# Nanobody contacts with a Planctomycetota DUF1553 domain-containing protein

Target sequence: MNSPVMASAINGNRPFTAIGKILHEQPDDREAASMLYLRTLARHPTDRELNLCLDHVKEVGNRNDAFEDIFWSLLNSTEFIHRK

Starting nanobody (both chains are numbered sequentially): EVQLVESGGGLVQPGGSLRLSCAASGRTFYTLNTGWFRQAPGQEREFVALINKFITSPDYSDSAKGRFTISRDNAKNTVYLQMNSLKPEDTGVYFCAATVGRSSGYLYWGQGTQVTVSS

Co-folded model of the target and the binder:
Amino acid sequence: MNSPVMASAINGNRPFTAIGKILHEQPDDREAASMLYLRTLARHPTDRELNLCLDHVKEVGNRNDAFEDIFWSLLNSTEFIHRK
Amino acid sequence: EVQLVESGGGLVQPGGSLRLSCAASGRTFYTLNTGWFRQAPGQEREFVALINKFITSPDYSDSAKGRFTISRDNAKNTVYLQMNSLKPEDTGVYFCAATVGRSSGYLYWGQGTQVTVSS
Repeated sequence: MNSPVMASAINGNRPFTAIGKILHEQPDDREAASMLYLRTLARHPTDRELNLCLDHVKEVGNRNDAFEDIFWSLLNSTEFIHRK
Repeated sequence: EVQLVESGGGLVQPGGSLRLSCAASGRTFYTLNTGWFRQAPGQEREFVALINKFITSPDYSDSAKGRFTISRDNAKNTVYLQMNSLKPEDTGVYFCAATVGRSSGYLYWGQGTQVTVSS
């Protein structure tokens, strides 16, 4: 499976990516989500945002896949605004 | 695979309203970021509004704030842009764009829907 250059930086299954390190060091899903918000938006998630993340983890059923979605989404929200 | 289809564009008088829809079709995917962009003739495409699955407040351009509202219906996998108090400056082709889960970060674009606000 080929990945875009951008996806290799955020793949949670690779031990050398930023998300891979966060997921490895933070087995608690709430703490992992909080670290993702801090690394992307420079703020903590609200309780509602945490619940949205936890619901997504449950819905996807694979922790690494779910947090990849979350991280990619948060990172791209800033990039999205600057797209032309 | 994944297709985004815009609808709801048309001709409207200044001060009028339109509701644009962006529906994702094809395989069932989770849309993560969905945004609206617009392009007037001879201009660069510009950001209008963004809704994110994990951020509770949408983002708007300065020109959209107070007049446009972006919303999503997860059951229909559809994002809406309610445009009120339309001005001739709002004329252009409106595109939706989205990232989806499990797509390795690929950005999908619709073909666009024309909005014309005639004086």

All structures and binding effects described here are predicted by computation, not measured.

## Contacts around target W72 and F80

Trial 1 combines N33M in CDR1 with T99V in CDR3. Binder N33 hydrogen-bonds to the backbone of target S73 and rests on F80, which binder T99 only grazes. Once these changes are introduced, the predicted interaction strengthens, and this design becomes the running best. M33 lies against target W72, S77 and F80, and V99 against W72 and F80. Nonpolar side chains probably cover these aromatic rings well enough to outweigh the lost hydrogen bond.

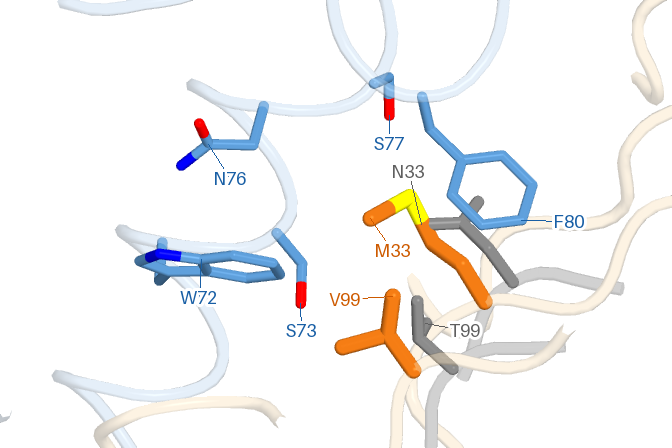
N33M and T99V near target W72, S73, S77 and F80, with old side chains gray, new ones orange and target residues blue. Only one of the repeated predictions is pictured each time, with dashes for its possible hydrogen bonds; the text goes by what most predictions agree on, which may be fewer bonds.

Trial 2 makes K53Y in CDR2 and L107V in CDR3. Binder K53 forms a hydrogen bond with target H56 and a salt bridge with E59, while binder L107 contacts target M6, F80 and R83. The pair is likely a setback and is dropped. Y53 trades the polar links for contact with target L52, and the shorter V107 reaches only F80. Either loss could be responsible.

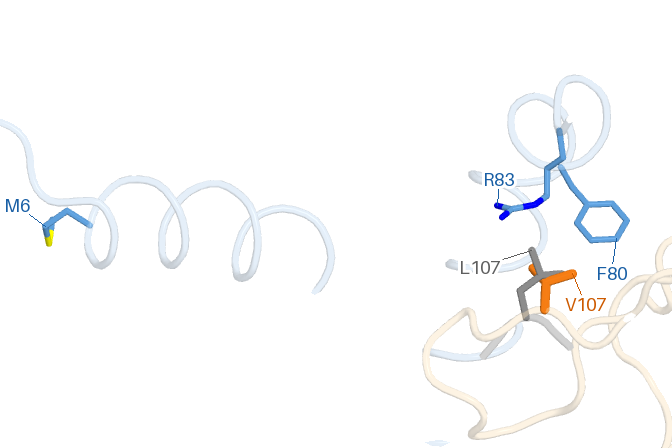
L107V with target M6, F80 and R83.

Trial 3 introduces S57T in CDR2 and S104Y in CDR3. Binder S57 has no stable contact, and S104 just brushes target N11. The changes are predicted to be favorable for binding, and both join the running best. T57 remains unengaged, but Y104 lies against target W72 and D69 and hydrogen-bonds to the side chain and backbone of D69. Tyrosine, offering both a ring and a hydroxyl, is the more plausible source of the gain.

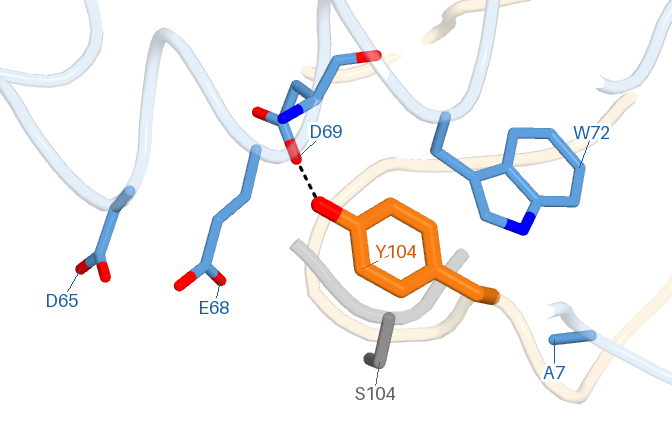
S104Y with target D65, E68, D69 and W72, the old binder overlaid on the new pose.

## CDR2 and its neighboring loops

Trial 4 pairs T56H in CDR2 with G101R in CDR3. Binder T56 sits against target R48 and E49, with a backbone hydrogen bond to E49, and binder G101 scarcely meets target D69. With these changes, the modelled interaction weakens, so neither is kept. R101 gains a salt bridge to target D69 and contact with V60, but the histidine loses target R48, and binder Y104 leaves target W72. The lost packing may outweigh the added charge pair.

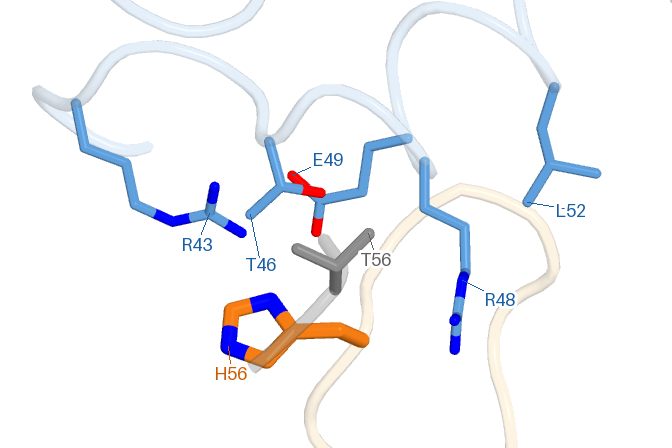
T56H with target R48, E49 and L52.

Trial 5 tests N52S and F54L, both in CDR2. Binder N52 hydrogen-bonds to target S77 and the S73 backbone. Binder F54 nestles among target L52, C53, H56, I70 and S73, its backbone bonded to target Y37. This combination is likely a step backward and is discarded. The binder shifts, S52 makes neither hydrogen bond, and L54 loses target Y37, L52 and C53. Leucine may fill this largely nonpolar pocket less fully, though the serine could also contribute.

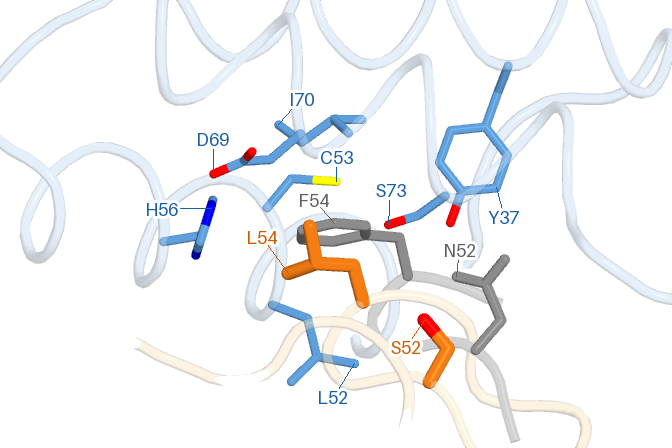
F54L and N52S with target Y37, L52, C53, H56, I70 and S73.

Trial 6 makes Y104G and L107G in CDR3. Binder Y104 engages target D69 and W72, while L107 touches target V5, F80 and R83 and shares a backbone hydrogen bond with S3. The changes are computed to be unfavorable for binding and are set aside. Both glycines are left with little or no contact, and the pose moves. Removing the side chains probably costs packing and may also loosen the loop.

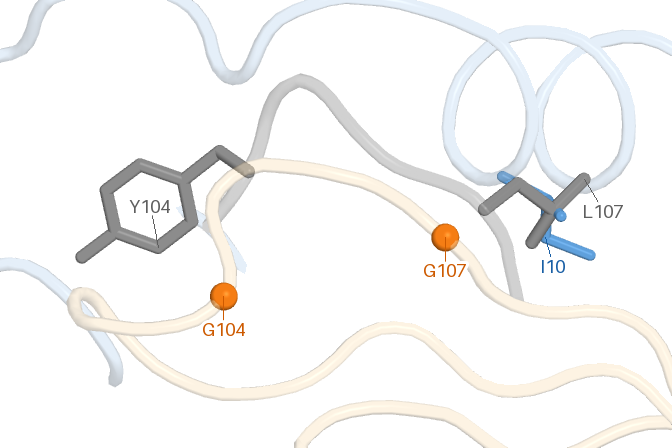
Y104G and L107G near target I10, the old binder overlaid on the new pose.

Trial 7 combines G35S in CDR1, F54G in CDR2 and Y108E in CDR3. Binder G35 skims target F80, F54 occupies its pocket, and Y108 touches target N2. Once all three are introduced, the predicted interaction weakens sharply, and the running best stands. In a shifted pose, S35 and G54 only graze the target and E108 has no lasting partner. The emptied pocket is a plausible main cause.

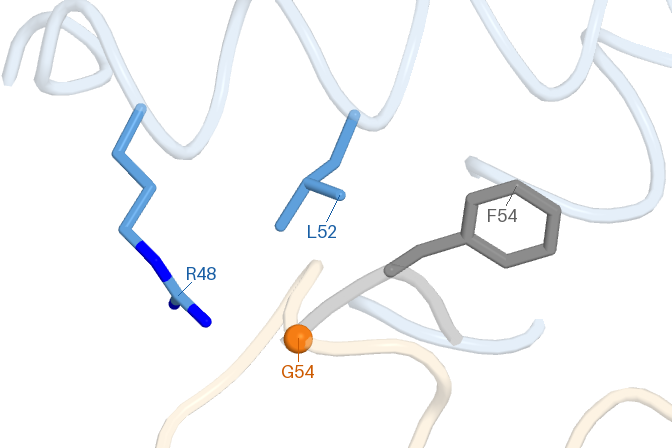
F54G with target R48 and L52, the old binder overlaid on the new pose.

Trial 8 joins L32K in CDR1 to F54L. Binder L32 rests on target D69, and F54 spans the pocket from target L52 to S73. The pair is likely a major setback and is not retained. The binder repositions, and K32 adds a salt bridge to target D69 and contact with W72, while L54 again loses target Y37, L52 and C53. The charge pair apparently cannot compensate, although the contacts do not explain the size of the drop.

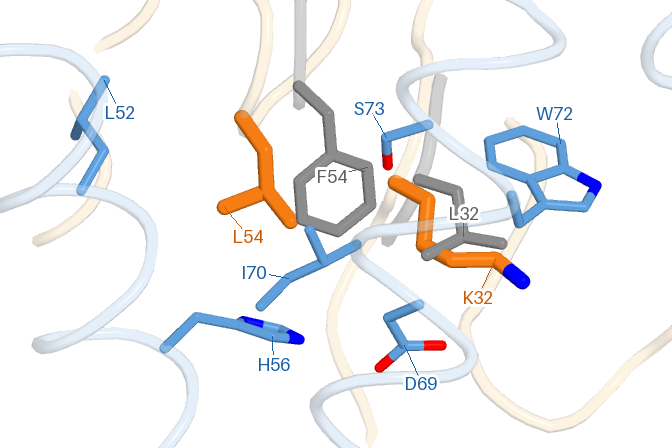
F54L and L32K with target L52, H56, D69, I70, W72 and S73, the old binder overlaid on the new pose.

Trial 9 makes F29P in CDR1 and G105E in CDR3. Binder F29 touches target E59, and G105 forms a backbone hydrogen bond with target V5. The changes are predicted to be roughly neutral for binding, leaving the running best in place. The pose shifts, P29 loses contact, and E105 forms a salt bridge with target R14. Binder M33 leaves target S73, S77 and F80 as framework residues meet the target's N-terminus, so gains and losses may cancel.

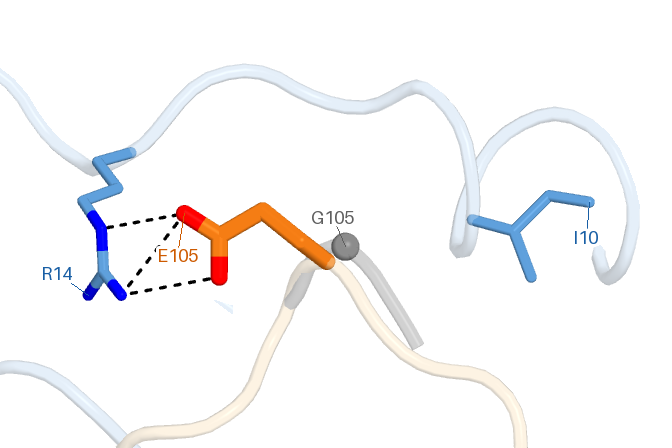
G105E with target I10 and R14, the old binder overlaid on the new pose.

Trial 10 combines F54V, L107I and Y108N. Binder F54 fills its pocket, L107 contacts target S3, V5, F80 and R83, and Y108 contacts target N2. With these changes in place, the computed interaction weakens, and they are dropped. The binder moves, and I107 and N108 disengage. V54 keeps the backbone bond to target Y37 but packs only against C53 and L74, suggesting that valine is too small here.

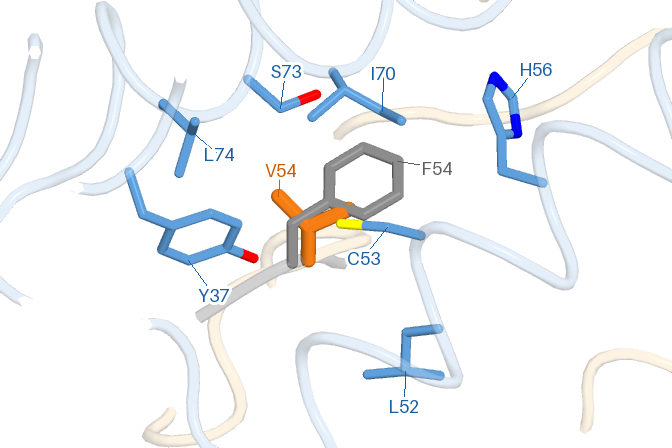
F54V with target Y37, L52, C53, H56, I70 and L74.

Trial 11 introduces F54N and T56V. Binder F54 lies in its pocket, with T56 nearby against target R48 and E49. This is likely a large setback, and the running best is unchanged. V56 preserves the threonine's contacts. N54 bonds to target Y37 and S73 and touches I70, but loses L52, C53 and H56. Replacing a nonpolar ring with a small polar amide is the more probable cause.

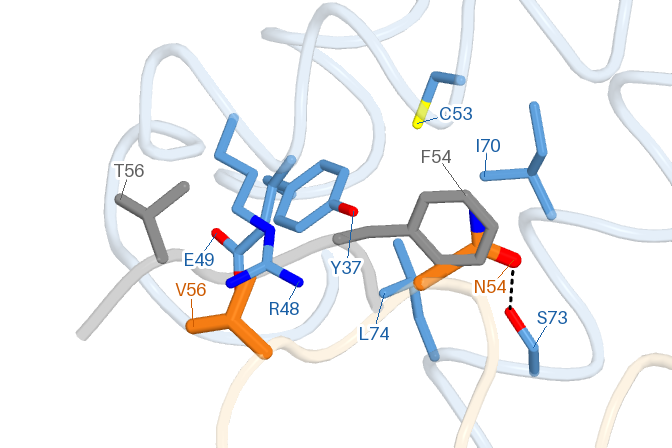
F54N and T56V with target Y37, R48, E49, C53, I70 and S73.

## The target surface from H56 to T78

Trial 12 makes L32F, N52Y and L107N. Binder L32 touches target D69, N52 bonds to target S73 and S77, and L107 contacts target S3, V5, F80 and R83. The set is predicted to be favorable for binding and becomes the running best.

In the new pose, binder F32 spans target H56, D69 and W72. Binder Y52 rests on target S77 and hydrogen-bonds to the side chain and backbone of T78, which binder D59 also engages. N107 has no stable contact, and binder M33 moves toward target V5. The longer reach of the new rings probably outweighs what the leucine at 107 provided, though no change is isolated.

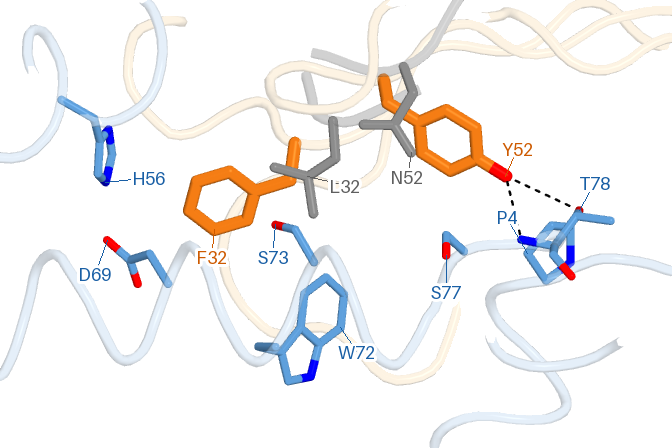
L32F and N52Y with target H56, D69, W72, S73, S77 and T78.

Trial 13 pairs Y30S in CDR1 with Y104L. Binder Y30 lies against target H56 and V60, and Y104 now touches only target A9. After these changes, the predicted interaction persists essentially unaltered, and they are not adopted. S30 loses contact and L104 merely grazes target V5. Neither tyrosine seems essential in this pose, in which Y104 has already left target D69 and W72.

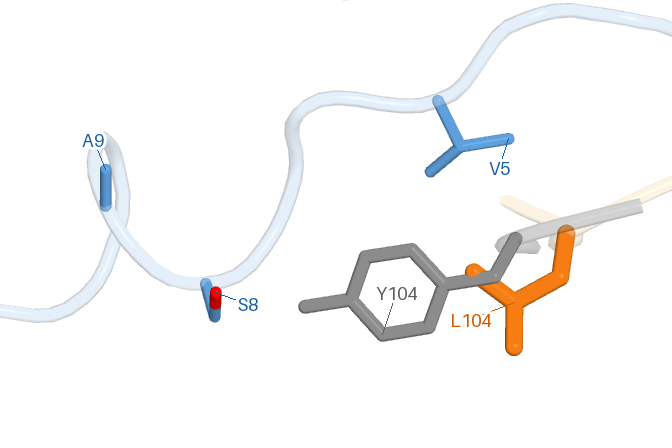
Y104L with target V5, S8 and A9.

Trial 14 tests F54Y with R102M in CDR3. Binder F54 retains its pocket contacts. Binder R102 forms salt bridges with target E68 and D69, bonds to the D65 backbone and lies against W72. The pair is likely a severe setback and is discarded. No reliable pose emerges, so the new contacts are unknown. The hydroxyl might crowd the pocket, and methionine has no charge to offer the acidic patch.

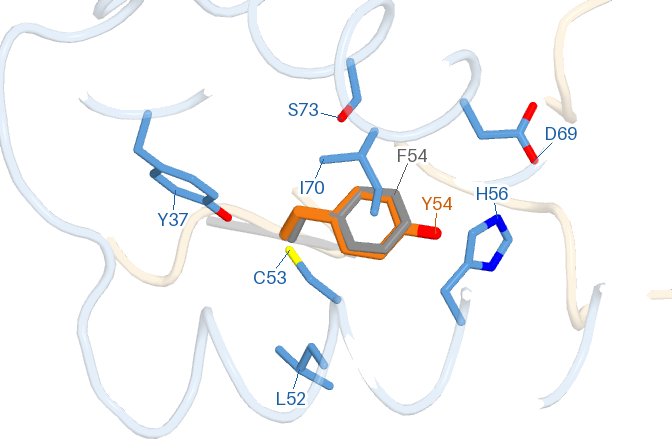
F54Y with target Y37, L52, C53, H56, I70 and S73.

Trial 15 makes V99K and R102I. Binder V99 touches target V5 and W72, and R102 engages target D65, E68, D69 and W72. The changes are computed to be strongly unfavorable for binding and are not kept. K99 exchanges its packing for a hydrogen bond to target N76, and I102 retains only W72. The lost salt bridges and reduced nonpolar contact probably both matter.

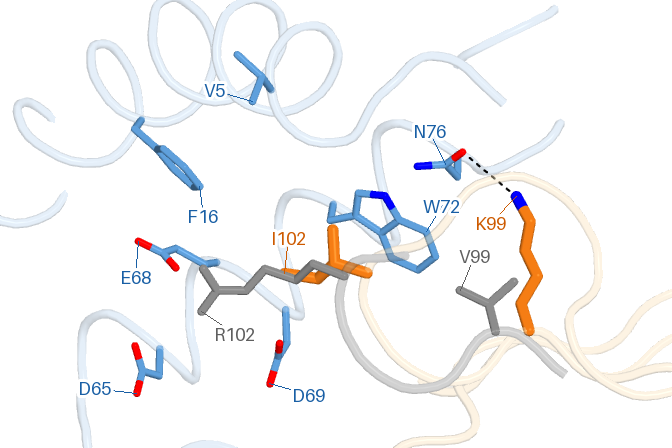
R102I and V99K with target V5, D65, E68, D69, W72 and N76.

Trial 16 combines Y30V with F54L. Binder Y30 contacts target H56 and V60, and F54 sits in its pocket. Once they are introduced, the modelled interaction weakens, so the running best holds. V30 disengages, L54 loses target Y37, L52 and C53, and binder T56 loses its backbone bond to target E49. Since removing Y30 is tolerated in trial 13, the leucine is the likelier cause.

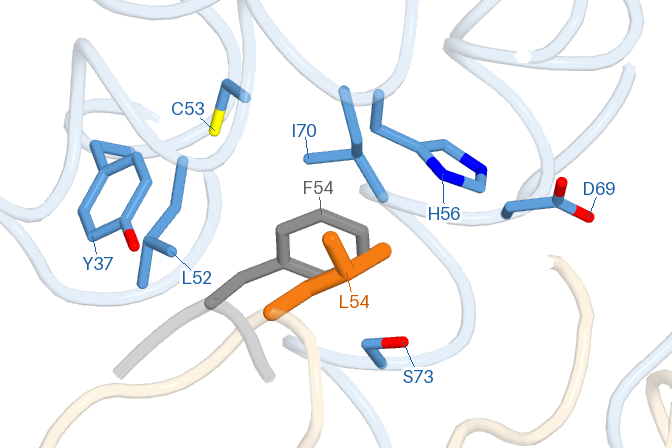
F54L with target Y37, L52, C53, H56, I70 and S73.

Trial 17 introduces L50V, K53I and F54S, all in CDR2. Binder L50 touches target P4, K53 bonds to target H56, and F54 fills the pocket. The set is likely a substantial step backward and is dropped. The model finds no dependable pose, so contacts cannot explain the result, although serine would be expected to leave much of the pocket empty.

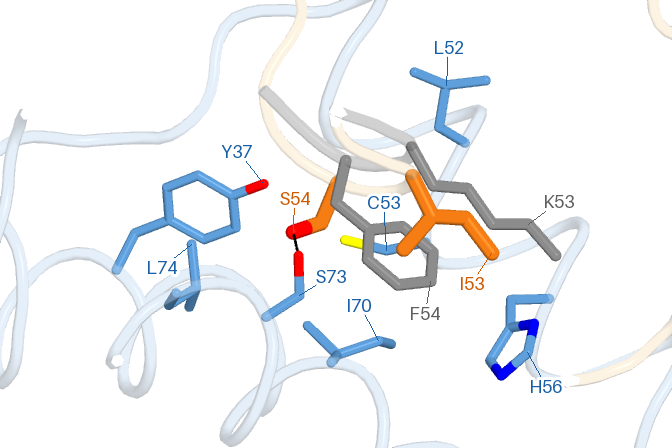
F54S and K53I with target Y37, L52, C53, H56, I70 and S73.

Trial 18 makes F32H and R102H. Binder F32 contacts target H56, D69 and W72, while R102 engages the acidic patch and W72. The changes are predicted to be highly unfavorable for binding and are set aside. H32 exchanges target H56 for S73. H102 keeps target W72 and hydrogen-bonds to D69 but forms no salt bridges. Shorter and usually uncharged, histidine probably substitutes poorly for arginine, though the change at 32 may share the cost.

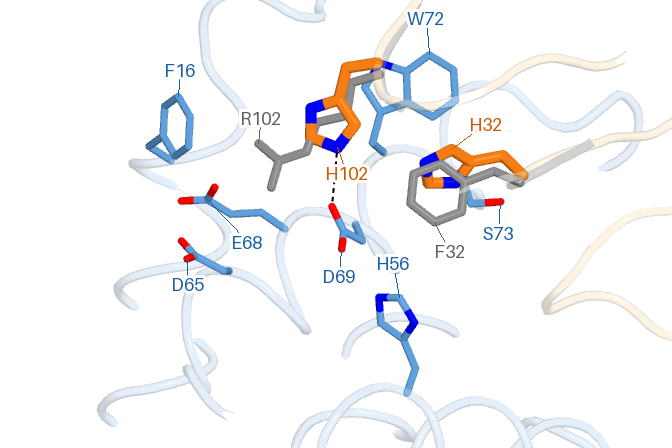
R102H and F32H with target H56, D65, E68, D69, W72 and S73.

## The complete interface

The best design overall comes from trial 12 and carries L32F, N33M, N52Y, S57T, T99V, S104Y and L107N. Its interface is modelled with confidence, and it is predicted to bind far better than the starting nanobody.

Final sequence: EVQLVESGGGLVQPGGSLRLSCAASGRTFYTFMTGWFRQAPGQEREFVALIYKFITTPDYSDSAKGRFTISRDNAKNTVYLQMNSLKPEDTGVYFCAAVVGRSYGYNYWGQGTQVTVSS

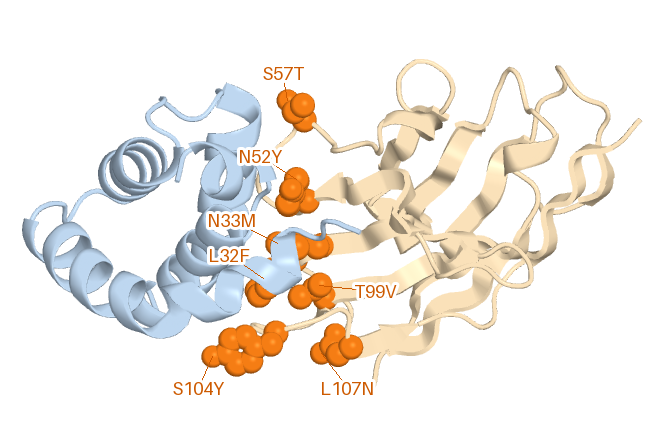
The final complex, with the target pale blue, the binder pale orange and side chains that differ from the start shown as orange spheres.

## What this target wants from a binder

The predictions favor phenylalanine at binder position 54, filling the pocket of target L52, C53, H56, I70 and S73, and arginine at 102, whose long, charged side chain reaches target E68 and D69. Every design replacing either fares worse, although each also carries other changes.

They also favor nonpolar side chains at binder positions 32, 33 and 99, with phenylalanine at 32 and valine at 99 covering target W72 and methionine at 33 against V5 and N76. Tyrosine at 52 supplies reach and hydrogen bonding to target T78. Binder K53, I55 and T56 support CDR2 through target H56, L41 and L74, and R48 and E49, respectively. In the final pose, positions 30, 104 and 107 appear less demanding.

The predictions argue against smaller or more polar residues at 54, against removing the charge at 102, and against accepting a new salt bridge at the cost of established packing.